Design review of a nanobody against a DUF2299 domain-containing protein

The target is a DUF2299 domain-containing protein from Sulfolobaceae.

Target sequence: MTLDQEITEWVKELGMKVEKLEGNNFFQIKVTPPLGGPSVAILRPKMEDTYYIFTIVVDIDVETQLKVLRQIMLDLMRMNVEFFLTPQGKPDKLHLARLVFADGLTKNQMLENLTLVKNAAYLAITWLKNGEDLQ

Starting nanobody, numbered sequentially along the chain: QVKLEESGGGLVQAGGSLRLSCAASGSTLGIIEMGWFRQAPGKEREFVADIIFYNGSTYYADSVKGRFTIYRDNYKNTVYLQMNSLKPEDTAVYYCNAWILSSRQYYWGQGTQVTVSS

The two are predicted to dock like this:
């Protein structure tokens, strides 16, 4: 059984919904908690790659949400996730990501990394909602 | 250590086409994003096109939308910019960049000259 297959079975055992994502990655799925909430993409770009990318993308409007976005980024600096904005020209997406090495990966480590990315996304979404009220 | 190598620039008549390539080599663990920028003499570097490797999303500056297409090689760390219906105002040095997740930084190529004559 490949680790791609093991990850898929692990997320199903945790009660998550699994969907195949369209794209050019060798392995790519979207996993959604059973009670809803942000879905996480789990990707392995090429067959020879020995890592996964766990990621969530959040829509932003830099022109109207700059102050809130700055606060989100300050909070994210304290969390163990990578974050960046796209596109480089006129950003409208905030990406939250973890690079997860395949070697020795356990079900508990997979869940821990899913939780880190999901919690970072929840923090960002909550700020975007509450920040609108404060502006 | 990451190295980006652009190619495909040159001189072309207005209305013509060129395809630029950018190949990433070295410590390229976790390429997330590759894009193209351009800089005309005396102007600031401006965004042209972007592709997000892990979901395939593409983005374009308004000035090139519909004329330029960014795409990646499915098997290599290489991105292409197909430039059609070229105009003299597209004349610039074109730079490729890449965001590498493991090193948390952008890397830039040396640039390739595109000259569009009237």
């Amino acid at each position: 059984m490949t680790l791609d297959q093991e990850i898929t079975e692990w997320v199903k055992e945790l009660g998550m919904k699994v969907e195949k994502l369209e794209g050019n990655n060798f392995f790519q799925i979207k996993v959604t908690p059973p009670l809803g909430g942000p879905s996480v993409a789990i990707l392995r770009p090429k067959m020879e790659d020995t890592y996964y990318i766990f990621t969530i993308v959040v829509d932003i409007d830099v022109e109207t949400q700059l102050k809130v976005l700055r606060q989100i980024m300050l909070d994210l600096m304290r969390m163990n996730v990578e974050f960046f904005l796209t596109p480089q020209g006129k950003p409208d997406k905030l990406h939250l990501a973890r690079l997860v090495f395949a070697d020795g990966l356990t079900k508990n480590q997979m869940l821990e990394n899913l939780t880190l990315v999901k919690n970072a996304a929840y923090l960002a979404i909550t700020w975007l909602k509450n920040g609108e009220d404060l502006q | 250590q990451v190295k980006l190598e652009e190619s495909g620039g040159g001189l072309v008549q207005a209305g013509g086409s060129l395809r630029l390539s950018c190949a990433a080599s070295g410590s390229t663990l976790g390429i997330i994003e590759m894009g193209w920028f351009r800089q005309a003499p005396g102007k600031e570097r401006e965004f042209v096109a972007d592709i997000i490797f892990y979901n395939g999303s593409t983005y374009y500056a308004d000035s090139v939308k519909g004329r330029f297409t960014i795409y990646r090689d499915n098997y290599k760390n290489t991105v292409y910019l197909q430039m059609n219906s070229l105009k003299p105002e597209d004349t610039a040095v074109y730079y490729c960049n890449a965001w590498i997740l493991s090193s948390r930084q952008y890397y830039w190529g040396q640039g390739t000259q595109v000259t569009v004559s009237s």

Every structure and binding outcome described here is a computational prediction, not a measurement.

The first design makes the replacement L101A in the binder's CDR3, where leucine rests against the target's Glu82 and Leu99. In our computational screen, L101A is predicted to weaken binding greatly, and the starting design remains the incumbent. The variant has no reliable bound arrangement to inspect, but alanine is probably too short to cover the strand surface that leucine covers.

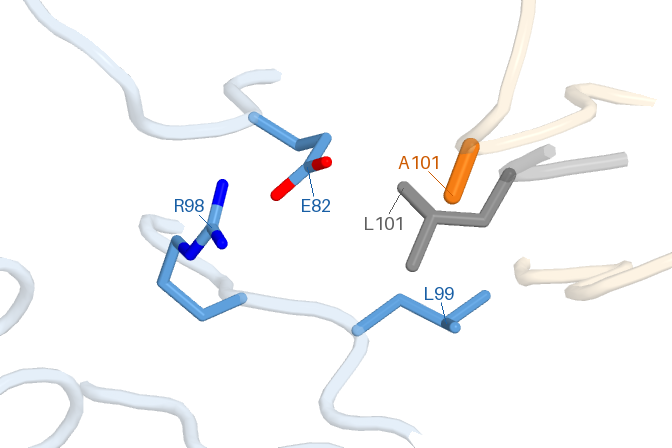
L101A beside target Glu82, Arg98 and Leu99, with the old side chain gray, the new one orange and the target's residues blue. Only one of the repeated predictions is pictured each time, with dashes for its possible hydrogen bonds; some don't hold up in repeat predictions, and the text doesn't count them.

D50F alters CDR2, where the binder's Asp50 touches target Pro87 and hydrogen-bonds to target Gln88, including its backbone. Bearing this replacement, the binder is expected to bind far less strongly, so Asp50 stays. Again no dependable complex emerges. A phenyl ring cannot make those hydrogen bonds, and its bulk may also crowd the target's loop.

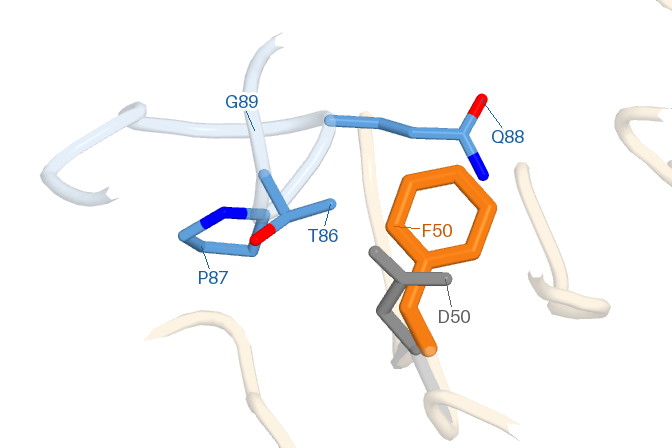
D50F, laid onto the earlier design's pose, with target Thr86, Pro87, Gln88 and Gly89.

N97A changes a CDR3 asparagine that also hydrogen-bonds to target Gln88. The prediction is that it makes the binder much worse, and it is dropped. The variant cannot be placed on the target with confidence. Together with the result at position 50, this suggests that Gln88 needs polar partners, since enclosing an amide without satisfying its hydrogen bonds is costly.

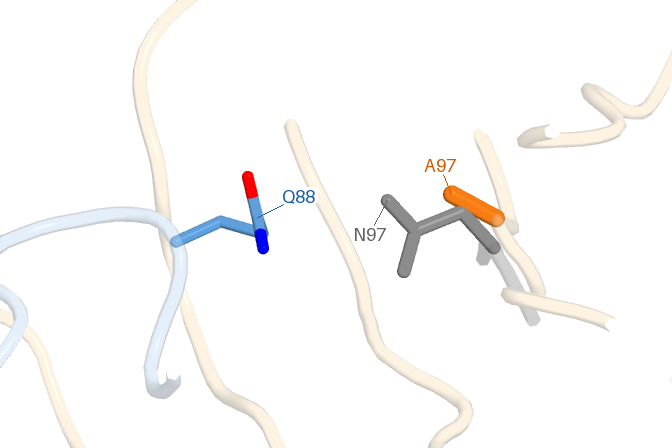
N97A with target Gln88.

L29I+I32T changes two CDR1 residues: Leu29 lies against the target's Tyr51 and Phe101, and Ile32 against its Ile53 and Phe84. In silico, affinity improves greatly, and this design becomes the incumbent. Ile29 keeps both aromatic partners, while Thr32 reaches only Phe84. Elsewhere, binder Leu101 gains contact with Phe84, and binder Arg72 loses a hydrogen bond to the backbone of target Asn24. The hydrophobic side chains may settle together better, but neither replacement can be credited alone.

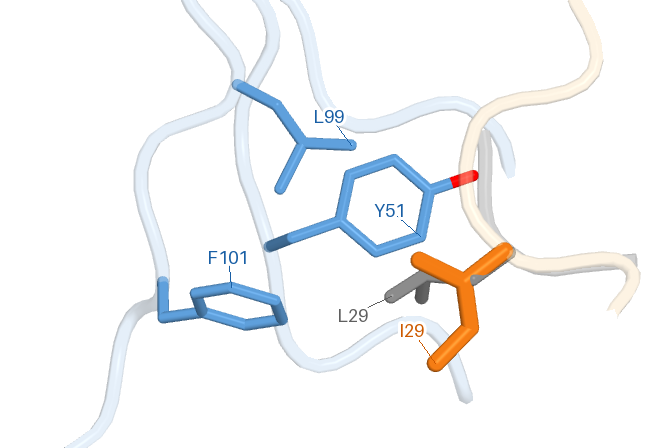
L29I with target Tyr51, Leu99 and Phe101.

T32M revisits the binder's new threonine, which touches only target Phe84. Predicted binding surpasses that of the incumbent, and Met32 is carried forward alongside Ile29. Methionine keeps Phe84 and restores contact with target Ile53, while binder Tyr54 shifts from target Leu43 and His95 toward Ala41. A long, flexible, nonpolar side chain probably spans Ile53 and Phe84 better than a short, partly polar one.

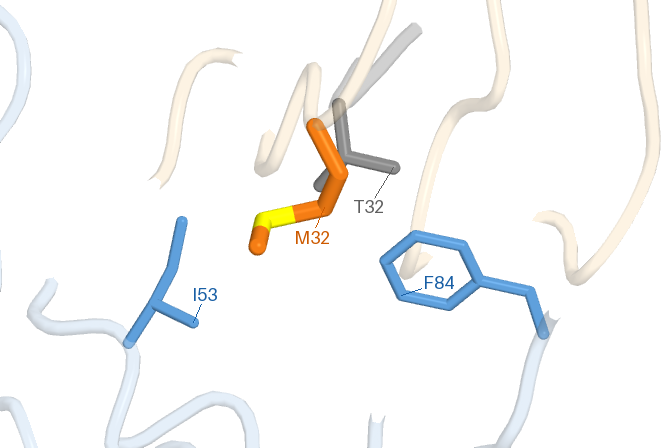
T32M with target Ile53 and Phe84.

R104K exchanges one positive side chain for another in CDR3, where Arg104 lies against target Glu82 and forms a salt bridge with it. The screen predicts weaker binding, and arginine is retained. Lysine keeps both the contact and the salt bridge, and binder Tyr54 moves back from Ala41 to Leu43 and His95. These contacts give no clear explanation for the decline.

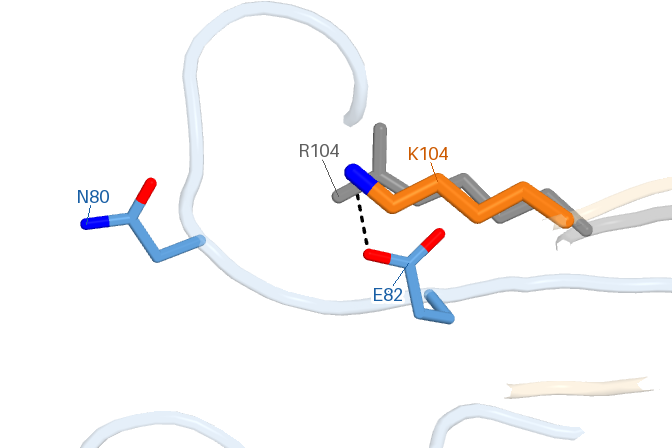
R104K with target Asn80 and Glu82.

G30R+F53Q alters two binder residues that make backbone hydrogen bonds, Gly30 in CDR1 to target Tyr51 and Phe53 in CDR2 to target Asn25. With this pair, the binder is modelled as binding less strongly, and the incumbent stands. Both bonds disappear, and Gln53 finds no stable partner. Arg30 now lies on the target's Tyr51, Leu99 and Phe101, and binder Ile29 loses its contact with all three. Arginine seems to displace a better-suited hydrophobic residue, though the change at position 53 may share the cost.

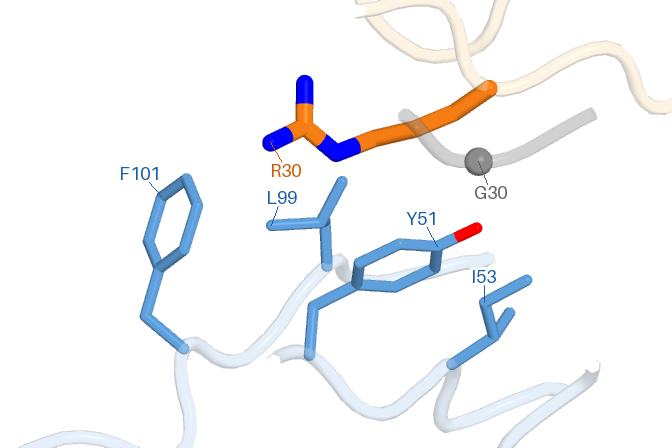
G30R with target Tyr51, Ile53, Leu99 and Phe101.

I52V shortens a CDR2 side chain that sits against target Thr86. This is predicted to make the binder worse, so Ile52 stays. Valine still touches Thr86, but binder Asp50 no longer nestles against Gln88. Binder Tyr54 again leaves Ala41 for Leu43 and His95, hydrogen-bonding to the histidine. Isoleucine's extra carbon may help seat CDR2 against the target.

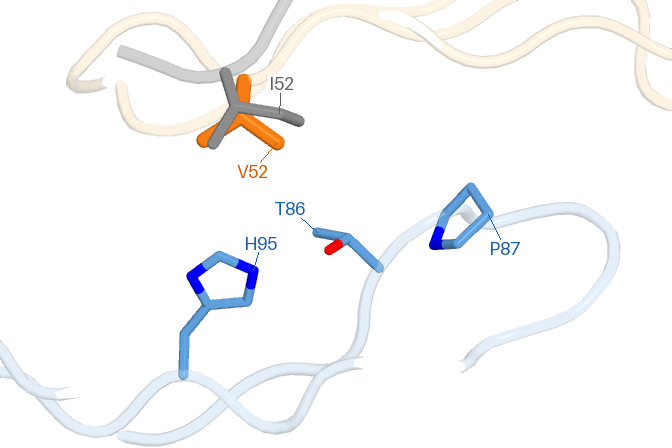
I52V with target Thr86, Pro87 and His95.

D50N+Y54G changes two CDR2 positions. Asp50 touches target Pro87 and Gln88 and hydrogen-bonds to the latter, while Tyr54 covers the target's Ala41, Thr55 and Val57. Computed affinity falls far below the incumbent's, and neither replacement is kept. Asn50 only grazes Thr86 and Pro87, and Gly54 only grazes Asn25 and Leu43. Binder Glu33 moves from Gln88 to Thr86, binder Phe47 loses Gln88 and Gly89, and binder Ile52 picks up His95. The loosened hold on the Gln88 loop suggests that an amide cannot stand in for the carboxylate at position 50, although glycine's flexibility could also contribute.

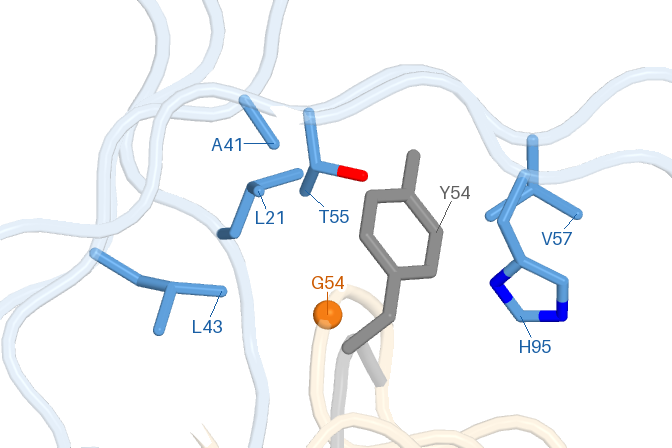
Y54G with target Leu21, Ala41, Leu43, Thr55, Val57 and His95.

Y54D changes only that tyrosine, the binder's contact with target Ala41, Thr55 and Val57. Modelled binding exceeds that of the incumbent, and Asp54 joins Ile29 and Met32 in the new incumbent. Aspartate gives up the ring's contacts and makes a backbone hydrogen bond to target Asn25, while the binder's framework Asn74 gains contact with target Asn24. Tyrosine's shifting partners in earlier designs hint that it fits awkwardly, and a less bulky, polar residue may let CDR2 settle against the Asn24–Asn25 loop.

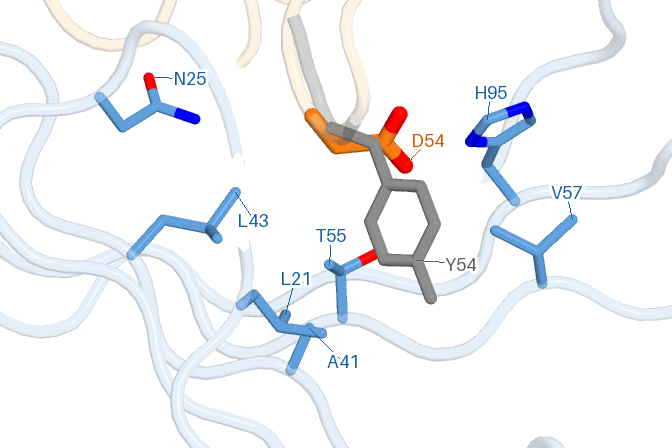
Y54D with target Leu21, Asn25, Ala41, Leu43, Thr55, Val57 and His95.

I29A+G35N returns to CDR1, where Ile29 covers the target's Tyr51, Leu99 and Phe101, and Gly35 lies just within reach of its Gln88. Our screen predicts a large loss of binding, and the pair is discarded. Ala29 holds only Tyr51. Asn35 still makes little contact with Gln88, yet binder Asp50 and Asn97 each lose a hydrogen bond to it. Alanine probably leaves the hydrophobic patch underfilled, and the added side chain at position 35 may disturb the Gln88 site, but the two effects cannot be separated.

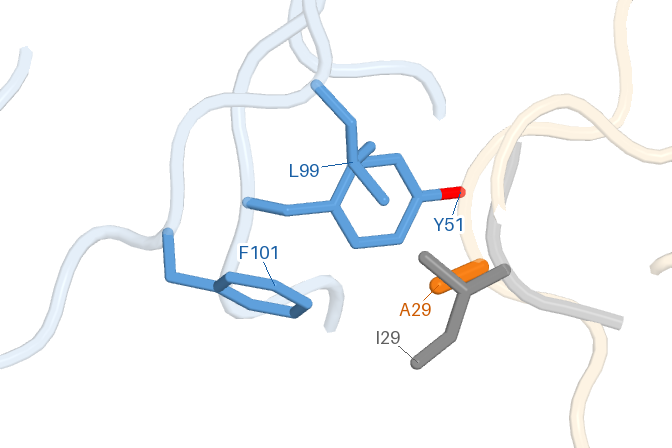
I29A with target Tyr51, Leu99 and Phe101.

E33L+W99F replaces Glu33 in CDR1, which touches target Gln88, and Trp99 in CDR3, which lies on target Phe84. Bearing both, the binder is expected to bind with about the same strength, and the incumbent is kept. Leu33 touches Phe84 as well as Gln88, and Phe99 stays on Phe84. Contacts lapse between binder Asp50 and Pro87, binder Arg72 and Asn24, and binder Tyr106 and Gln88. Gains and losses may cancel, but in this pairing neither the charge at position 33 nor the larger ring at position 99 looks essential.

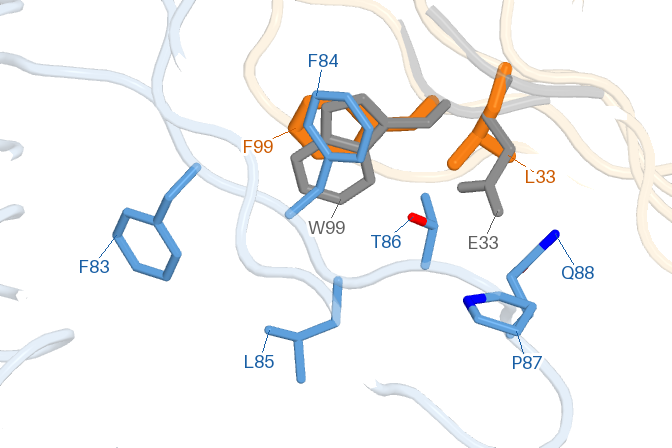
E33L+W99F with target Phe83, Phe84, Leu85, Thr86, Pro87 and Gln88.

W99I+R104N changes the binder's ring on target Phe84 and its salt bridge partner for target Glu82. The pair is predicted to make the binder worse and is not adopted. Ile99 still touches Phe84, and Asn104 touches Glu82 with a hydrogen bond in place of the salt bridge. Losing the aromatic surface, the charge pairing or both could account for the drop.

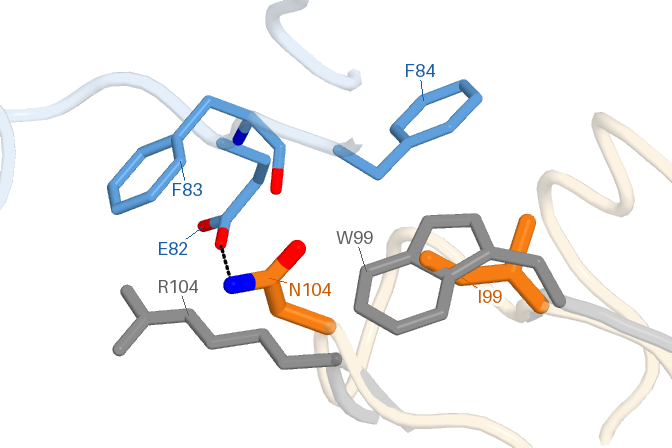
W99I+R104N with target Glu82, Phe83 and Phe84.

R104K comes up again, now on the incumbent carrying Asp54, whose Arg104 still forms the salt bridge with target Glu82. In silico, affinity is on par with the incumbent's, and arginine stays. Lysine preserves the contact and the bridge, and nothing else shifts. Either positive residue can apparently serve here. The earlier decline may have involved the movement of Tyr54, which this design lacks.

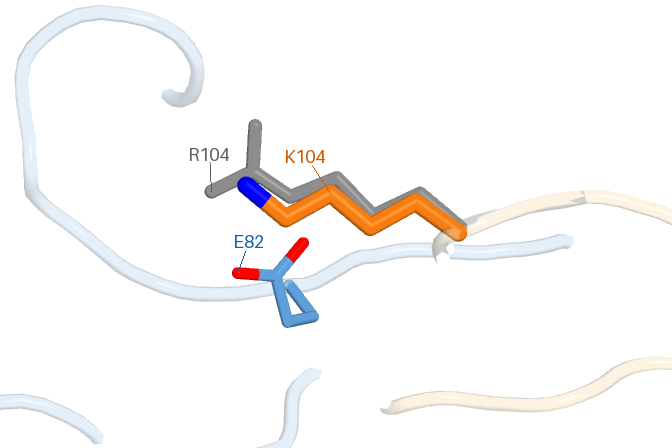
R104K with target Glu82.

R104S+Y106E alters the same salt-bridging arginine together with Tyr106, a CDR3 residue that leans on target Gln88. Predicted binding trails that of the incumbent, which stays in place. Ser104 touches and hydrogen-bonds to target Glu82, Glu106 makes only marginal contact with Gln88, and binder Asp50 loses target Pro87. This is the second pair to decline with a neutral residue at position 104. That points to a role for the positive charge, although both pairs include another replacement.

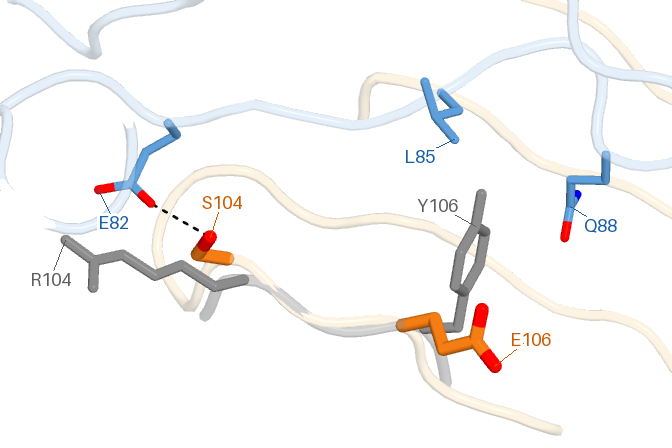
R104S+Y106E with target Glu82, Leu85 and Gln88.

D54E+Y106M lengthens the binder's Asp54, whose backbone hydrogen bond goes to target Asn25, and replaces Tyr106 beside target Gln88. The screen predicts essentially unchanged binding, so the incumbent remains. Glu54 keeps the backbone bond and adds contact with target Leu43 and Thr55, while Met106 scarcely reaches Gln88. Either both changes matter little, or a gain at one offsets a loss at the other.

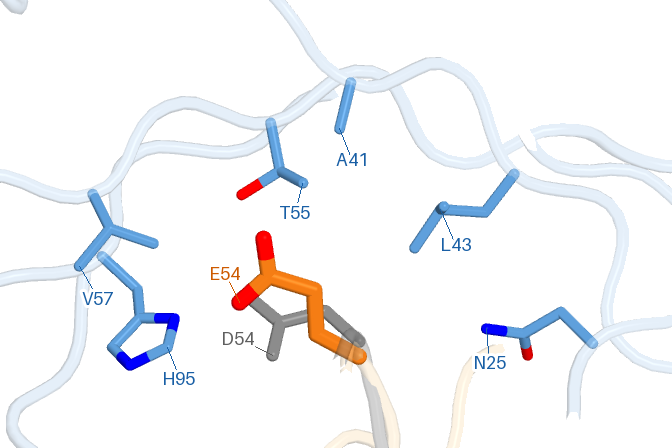
D54E with target Asn25, Ala41, Leu43, Thr55, Val57 and His95.

N97W puts a large aromatic residue in place of the binder asparagine that hydrogen-bonds to target Gln88. With it, the binder is modelled as binding far less strongly, and Asn97 is retained. Tryptophan presses against Gln88 without that bond, and binder Glu33, Phe47 and Asp50 lose contact with Gln88, Gly89 and Pro87 respectively. Binder Tyr106 gains a hydrogen bond to Gln88, binder Arg72 gains one to Asn25, and binder Asp54 reaches Thr55, evidently without compensating. Since alanine also fares badly, the position probably needs a compact hydrogen-bonding side chain.

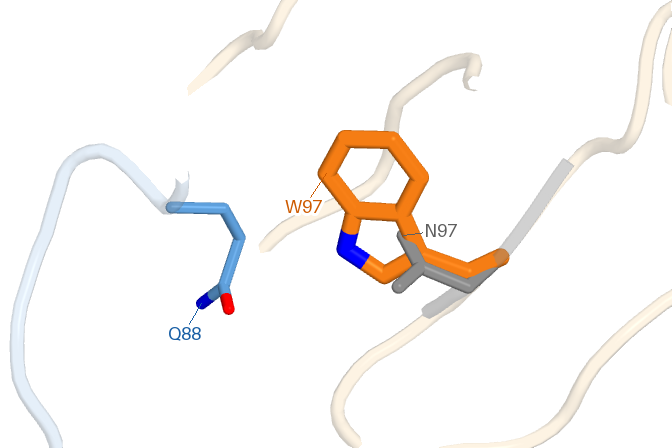
N97W with target Gln88.

D54S removes the charge from the binder residue that makes a backbone hydrogen bond to target Asn25. The prediction is that the binder performs about the same, and Asp54 stays. Serine keeps the bond, with no other change in contacts. Aspartate's advantage over tyrosine therefore probably comes from shedding the bulky ring, with the negative charge contributing little.

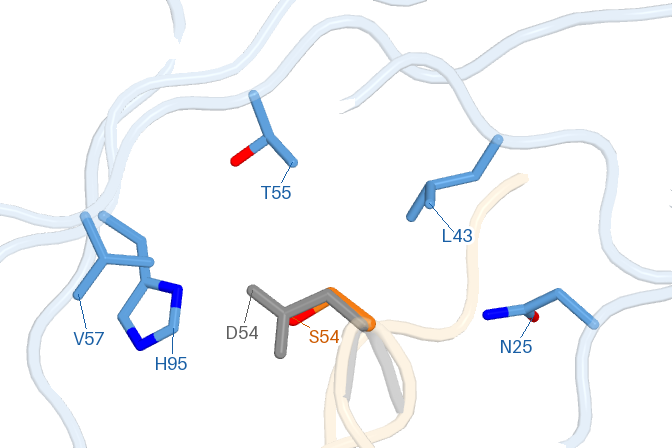
D54S with target Asn25, Leu43, Thr55, Val57 and His95.

The best design overall is L29I+I32M+Y54D relative to the start. It is predicted to bind far better than the starting nanobody, and its interface is modelled with confidence.

Final sequence: QVKLEESGGGLVQAGGSLRLSCAASGSTIGIMEMGWFRQAPGKEREFVADIIFDNGSTYYADSVKGRFTIYRDNYKNTVYLQMNSLKPEDTAVYYCNAWILSSRQYYWGQGTQVTVSS

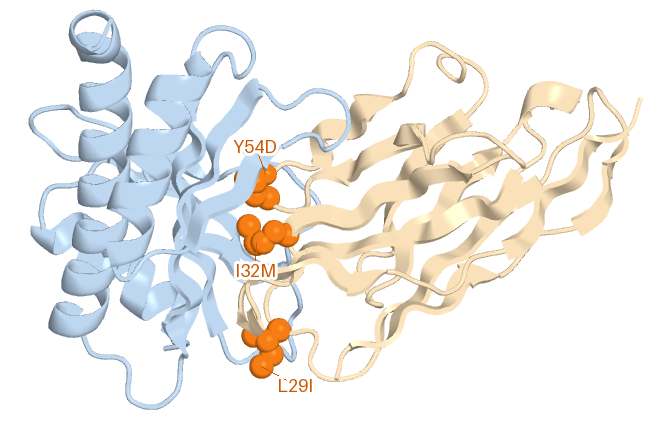
The whole final complex, with the target pale blue, the binder pale orange and the side chains that differ from the start shown as orange spheres.

On this target, the predictions favor a close polar fit around Gln88. The binder's Asp50 and Asn97 supply the hydrogen bonds, while its Glu33, Phe37, Phe47, Ile52, Tyr59 and Tyr106 surround the target's Thr86 to Gly89. Every design that changes position 50 or 97 is predicted to lose heavily, and the two that change either one to an aromatic residue are among them. Isoleucine is preferred to valine at position 52, and glycine is the safer choice at position 35.

The predictions also favor substantial nonpolar side chains over the target's strands. Binder Ile29 covers Tyr51, Leu99 and Phe101, binder Met32 spans Ile53 and Phe84, and binder Leu101 reaches Ile53, Glu82, Phe84 and Ala97. An aromatic residue at position 99 appears to suit Phe84. Avoid alanine at position 101 and probably at 29, and be wary of a large residue at position 30 that could displace Ile29.

At the edges, the predictions favor a positive residue at binder position 104 to pair with target Glu82, with arginine the more consistent choice. At position 54 they favor a small polar residue such as aspartate or serine over tyrosine, with the backbone hydrogen bond to target Asn25 intact.